Researcher: The target is a thioredoxin domain-containing protein: MARTYSIQKMNIGDRAIDFNLLGIDGKYYSLKDFKADALLIIFMANHCPYVRARMDDINMLYSKFHPRLDIVGINSNDPNYEGEGYENMKRFAKEFNVKFPYLFDETQEVARAYGAVCTPDPFLFDKERRLVYHGRINDAMNPDARPTVQIMAENVERVLRGEKIEKPFDPSVGCSIKWRTN

The starting minibinder is: GEEEAEREYRRLLRRVARNYRELLRRARERGKLSWSDIIEVYDAQEDIRNFIKEYGMEEAKRLRREKFKGIPAISNIETAERQLRIFEELAR

Modeller: The structures and binding effects are all computed, not measured, and may be mistaken.

Researcher: Does arginine 65 to alanine, in helix 3, make this a better binder?

Modeller: No, a worse one, by prediction. Binder Arg65 rests against target Asn80, whereas alanine finds no lasting partner. The salt bridge from binder Arg49 to target Asp78 also disappears, so the long side chain may help steady nearby contacts.

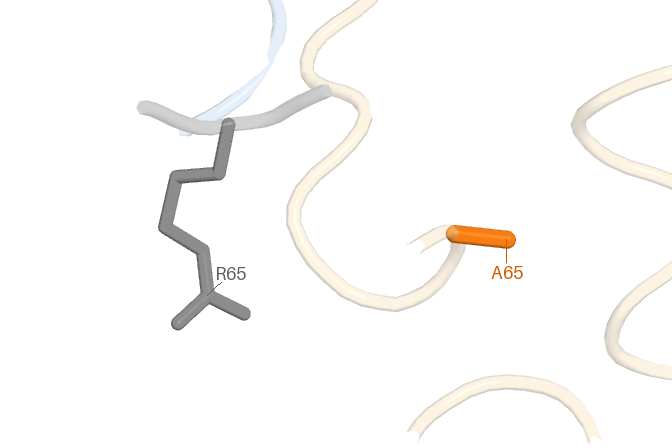
Arginine 65 to alanine, with the old binder overlaid on the new pose, the old side chain gray and the new orange; target residues, otherwise blue, are too distant to appear. Each close-up shows one of several predicted models, with close polar atoms joined by dashes; the discussion ignores those that don't recur across predictions.

Researcher: Tell me if tyrosine 42 to leucine, in the binder's helix 2, compromises binding.

Modeller: No, predicted binding is intact. Leucine lies against target His47 and Pro49 as tyrosine does, suggesting that a sizeable nonpolar group is enough here. The starting design remains the running best.

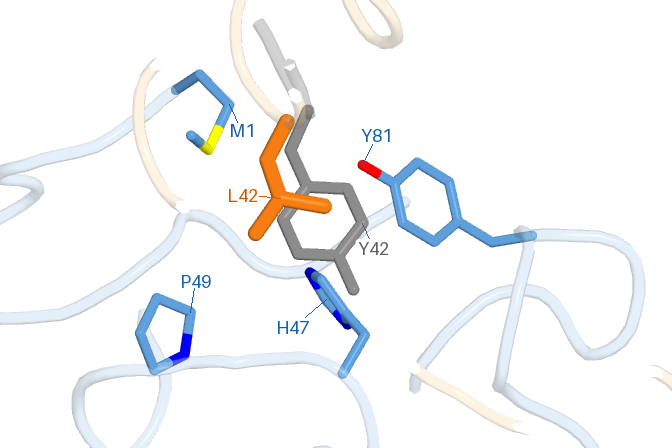
Tyrosine 42 to leucine, with target Met1, His47, Pro49 and Tyr81.

Researcher: Say we change that tyrosine 42 to serine instead. Gain, loss, or no real change in binding?

Modeller: A large predicted loss. The candidate has no reliable placement on the target. Small, polar serine probably cannot cover target His47 and Pro49 as tyrosine and leucine do.

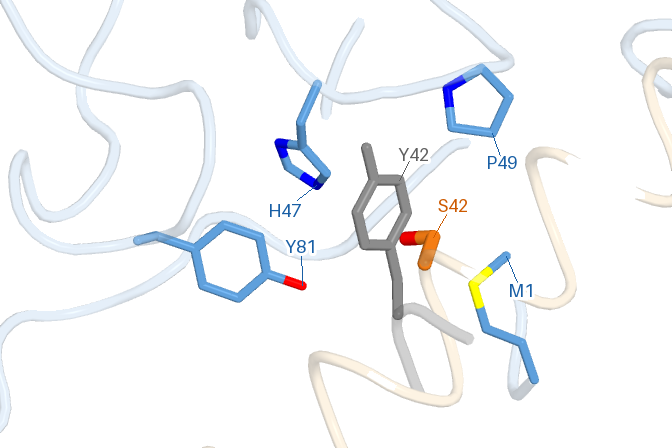
Tyrosine 42 to serine, with target Met1, His47, Pro49 and Tyr81.

Researcher: Tell me whether the arginine 65 to leucine candidate gains or loses affinity.

Modeller: It loses a great deal of predicted affinity, and how it docks becomes uncertain. Neither alanine nor leucine replaces arginine beside target Asn80, which suggests a preference for a long, polar side chain.

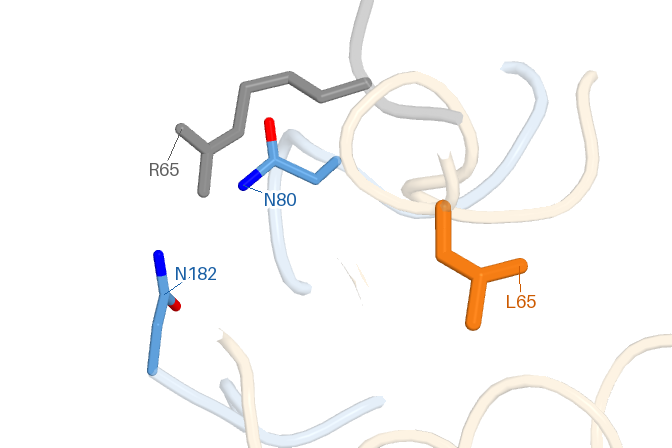
Arginine 65 to leucine, overlaid on the earlier pose, with target Asn80 and Asn182.

Researcher: Does glutamate 46 to leucine, in helix 2, improve the binder?

Modeller: No, it is predicted to be far worse, with no dependable binding arrangement. Binder Glu46 sits against target Lys178, so leucine probably removes a useful negative charge beside a positive one.

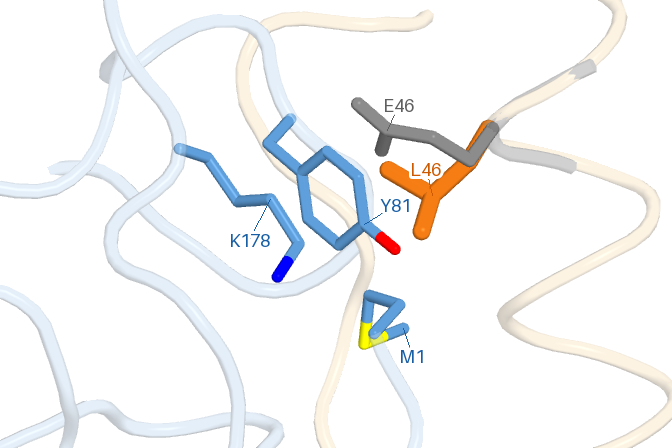
Glutamate 46 to leucine, overlaid on the earlier pose, with target Met1, Tyr81 and Lys178.

Researcher: Tell me if arginine 49 to valine, in the same helix, compromises binding.

Modeller: Yes, predicted binding is severely compromised. Binder Arg49 forms a salt bridge with target Asp78, leans on target Tyr81 and hydrogen-bonds to the backbone of target Trp179. Valine lacks the reach, charge and side-chain donors for this, which likely explains why no convincing complex emerges.

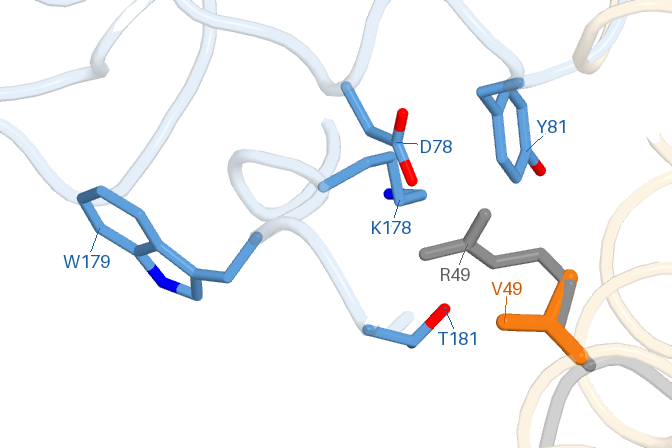
Arginine 49 to valine, overlaid on the earlier pose, with target Asp78, Tyr81, Lys178, Trp179 and Thr181.

Researcher: Say we engineer glutamate 46 to aspartate into the binder. Gain, loss, or no real change?

Modeller: A predicted gain, and this becomes the running best. Where glutamate simply rests against target Lys178, aspartate forms a salt bridge with it and hydrogen-bonds to target Tyr81 and the backbone of target Met1. Being one carbon shorter seems to position the carboxylate better. Binder Tyr42 also reaches target Tyr81, and binder Lys61 gains a hydrogen bond to the backbone of target Thr181.

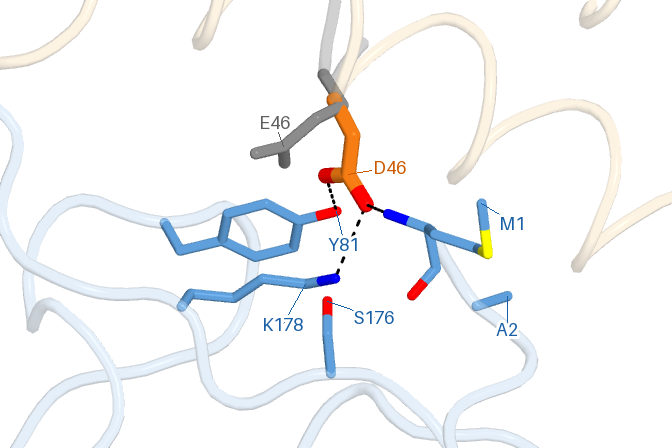
Glutamate 46 to aspartate, with target Met1, Ala2, Tyr81, Ser176 and Lys178.

Researcher: Tell me whether the binder gains or loses affinity with lysine 61 to glutamine, in helix 3.

Modeller: Neither; computed affinity is about the same. Lysine touches target Thr181 and bonds to its backbone, and glutamine also hydrogen-bonds to that residue, so the charge appears dispensable. Binder Tyr42 loses contact with target Tyr81 at no evident cost. The running best keeps Lys61.

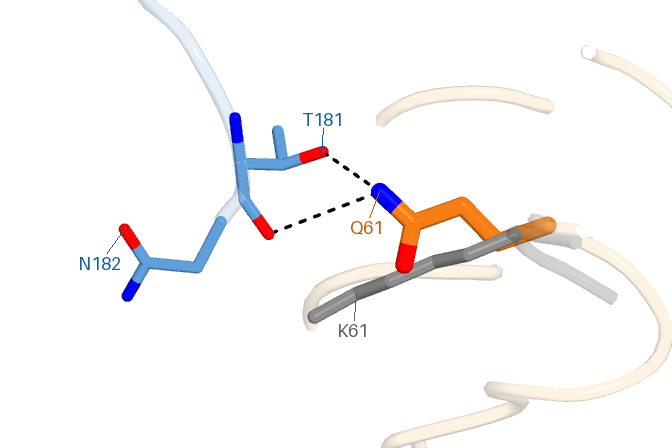
Lysine 61 to glutamine, with target Thr181 and Asn182.

Researcher: Does aspartate 46 to proline make a better binder?

Modeller: No, a far worse one in the prediction, with no trustworthy fit to the target. Proline cannot reproduce aspartate's bonds to target Met1, Tyr81 and Lys178. It also lacks a backbone amide hydrogen and may distort helix 2.

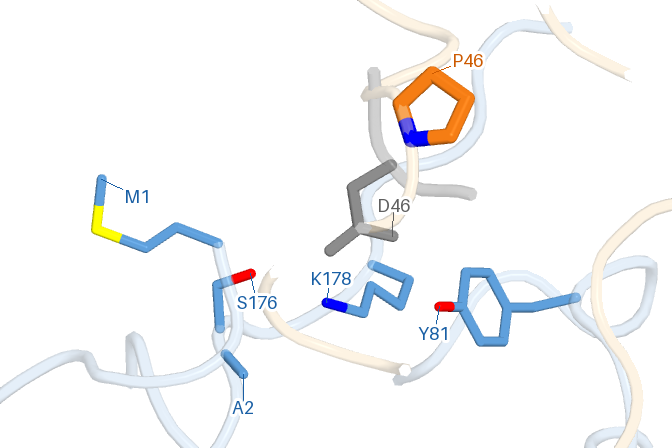
Aspartate 46 to proline, overlaid on the earlier pose, with target Met1, Ala2, Tyr81, Ser176 and Lys178.

Researcher: Tell me if tryptophan 35 to isoleucine, in the binder's helix 2, compromises binding.

Modeller: No, modelled binding holds about level. Tryptophan spans target Pro49, Arg52, Ala53, Pro143 and Asp144, while isoleucine reaches only the last two. A smaller hydrophobic contact apparently suffices, though Trp35 stays in the running best.

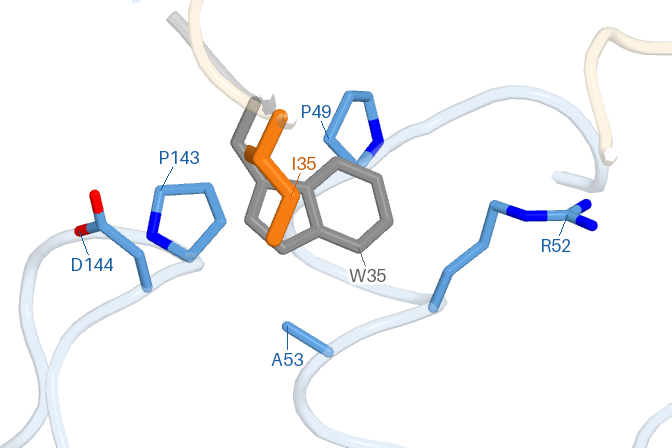
Tryptophan 35 to isoleucine, with target Pro49, Arg52, Ala53, Pro143 and Asp144.

Researcher: Say we change isoleucine 74 to glutamine, in the binder's loop after helix 3. Gain, loss, or no real change?

Modeller: A large predicted loss, leaving the binder's placement in doubt. Isoleucine only grazes target Arg52, so the contacts don't explain this. It may help hold the loop in shape.

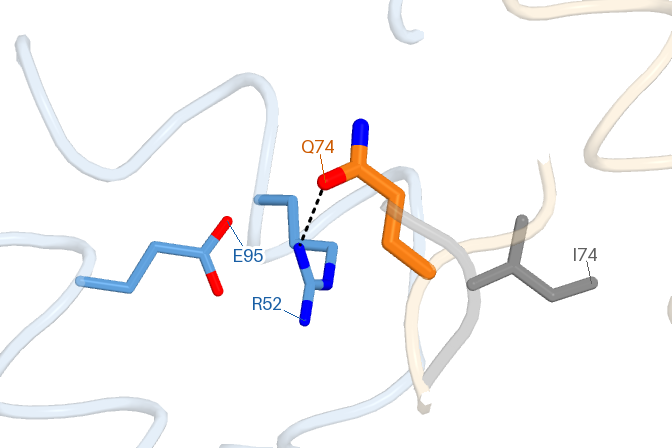
Isoleucine 74 to glutamine, with target Arg52 and Glu95.

Researcher: Tell me whether proline 72 to leucine, in that loop, raises or lowers affinity.

Modeller: It lowers predicted affinity sharply. Both residues merely brush target Gly83, Asn88 and Arg91, although binder Lys61 loses its bond to the backbone of target Thr181. Leucine may give up proline's rigidity for nothing in return, but the local contacts don't account for so large a drop.

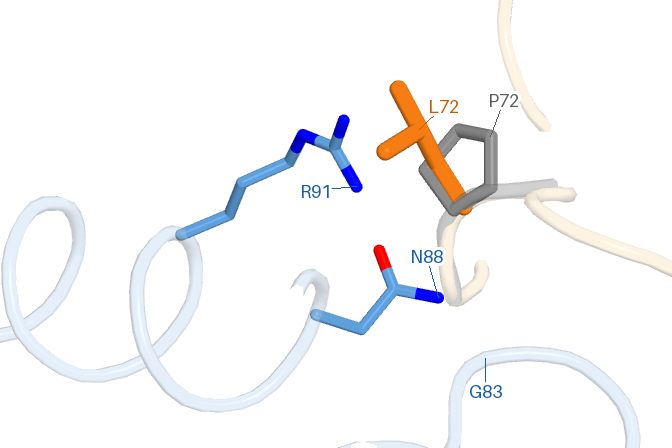
Proline 72 to leucine, with target Gly83, Asn88 and Arg91.

Researcher: Does tryptophan 35 to aspartate make the binder better?

Modeller: No, it is predicted to be much worse. Of tryptophan's partners, aspartate keeps only target Pro49 and Pro143. Since isoleucine is tolerated, the likely trouble is a charge placed against nonpolar rings, near the negative target Asp144.

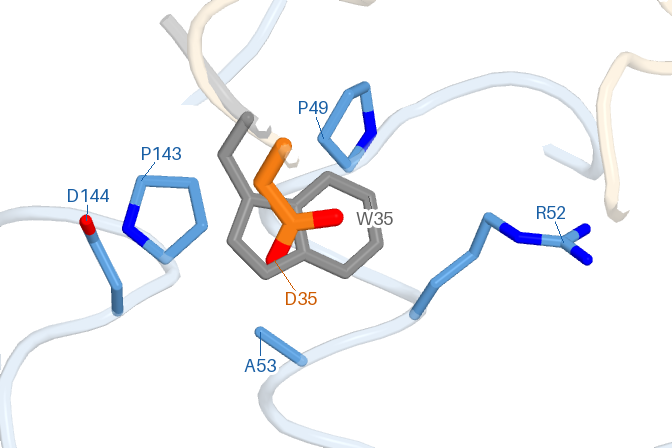
Tryptophan 35 to aspartate, with target Pro49, Arg52, Ala53, Pro143 and Asp144.

Researcher: Tell me if glutamine 45 to alanine, in the binder's helix 2, compromises binding.

Modeller: Yes, predicted binding suffers badly. Glutamine's contact with target Glu82 vanishes and the binder shifts. Binder Ile39 leaves target Pro49, and target Tyr81 loses its packing with binder Tyr42 and its hydrogen bond with binder Asp46. New contacts, from binder Tyr42 to the backbone of target His47 and from binder Lys69 and Pro72 to target Glu82, don't compensate. Gln45 may help keep the helix aligned.

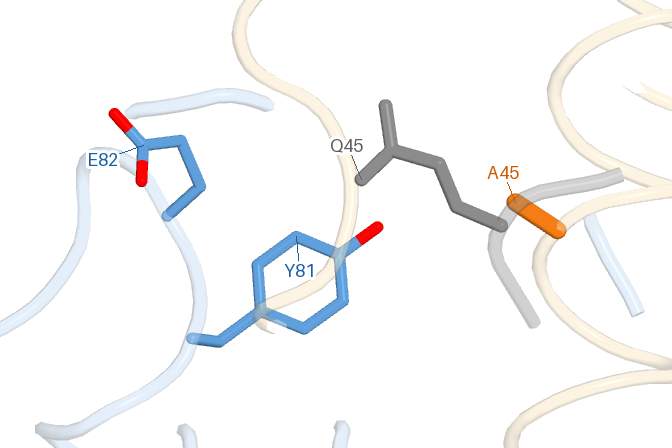
Glutamine 45 to alanine, with target Tyr81 and Glu82.

Researcher: Say we engineer lysine 53 to tyrosine, further along that helix. Gain, loss, or no real change?

Modeller: A predicted loss. Either side chain touches target Thr181, but with tyrosine, binder Lys61 loses its bond to that residue's backbone and binder Tyr42 parts from target Tyr81. The rigid ring may fit less easily than flexible lysine.

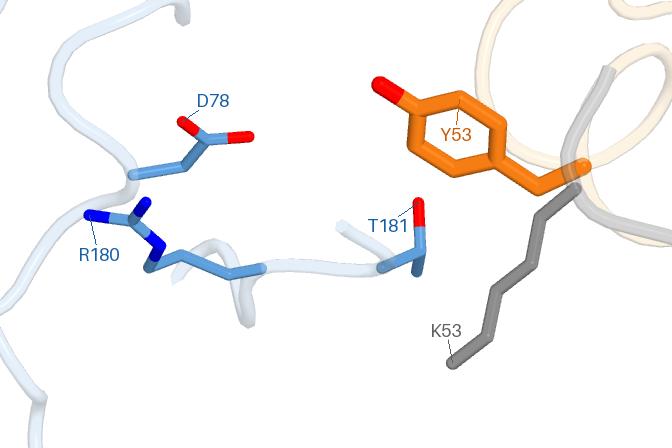
Lysine 53 to tyrosine, with target Asp78, Arg180 and Thr181.

Researcher: Tell me whether the candidate with glutamine 83 to histidine, in helix 4, gains or loses affinity.

Modeller: It gains predicted affinity, so His83 joins Asp46 in the running best. Both side chains make only glancing contact with target Glu82, leaving the improvement unexplained.

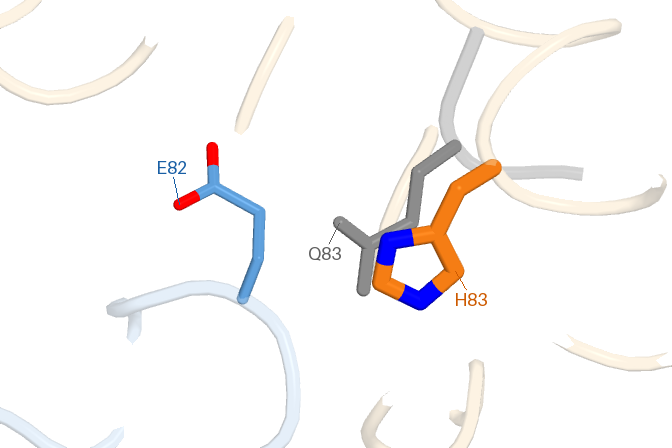
Glutamine 83 to histidine, with target Glu82.

Researcher: Does proline 72 to glutamate, in the loop, make a better binder?

Modeller: Yes, it is predicted to, and the change is kept. Where proline scarcely meets the target, glutamate lies against target Arg91 and forms a salt bridge with it. Binder Ile71 also picks up a contact with target Glu82. Given leucine's loss here, the benefit probably comes from charge pairing rather than from removing proline.

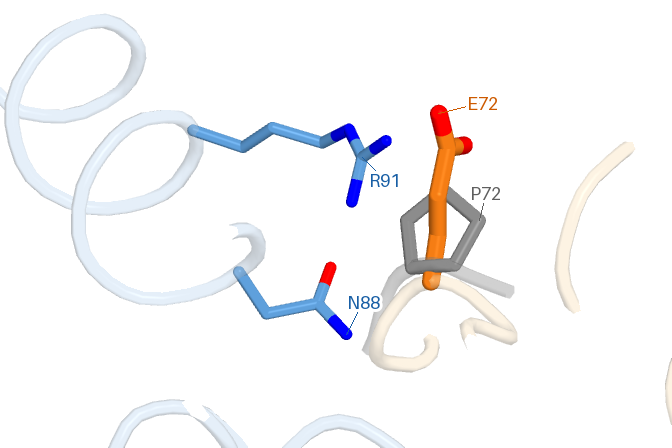
Proline 72 to glutamate, with target Asn88 and Arg91.

Researcher: Which design is best overall?

Modeller: The one combining glutamate 46 to aspartate, glutamine 83 to histidine and proline 72 to glutamate. It is predicted to bind far better than the start, with a confidently modelled interface.

Its sequence is: GEEEAEREYRRLLRRVARNYRELLRRARERGKLSWSDIIEVYDAQDDIRNFIKEYGMEEAKRLRREKFKGIEAISNIETAERHLRIFEELAR

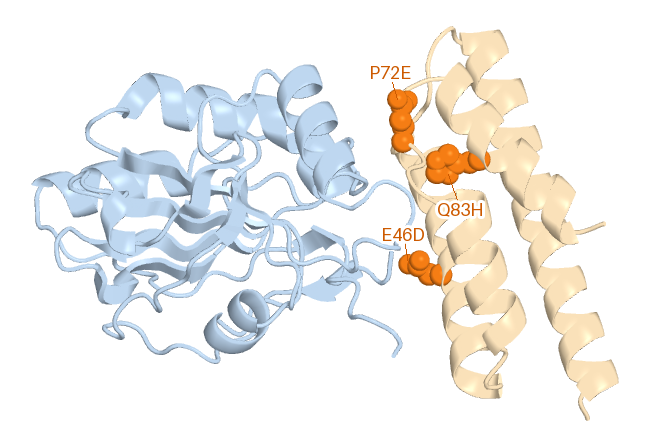
The whole final complex, with the target pale blue, the binder pale orange and the side chains that differ from the start as orange spheres.

Researcher: What does this target want from a binder?

Modeller: The predictions favor a helix 2 that is hydrophobic at one end and charged further along. Binder positions 35 and 42 want nonpolar bulk: tryptophan or isoleucine at 35, tyrosine or leucine at 42. With binder Ile38 and Ile39, they cover the patch around target His47, Pro49 and Pro143. Binder Asp46 and Arg49 then pair with target Lys178 and Asp78, and both touch target Tyr81.

Beyond that helix, they favor a hydrogen-bonding lysine or glutamine at binder position 61 for target Thr181, binder Arg65 beside target Asn80, and binder Glu72 opposite target Arg91. Binder Arg64 and Phe68 engage target Glu82, though no candidate tests them. Binder His83 is favored for no clear reason.

The predictions argue for keeping binder Gln45, Lys53 and Ile74, and against aspartate at 35, serine at 42, proline at 46, leucine at 72, and nonpolar replacements for the charged residues at 46, 49 and 65.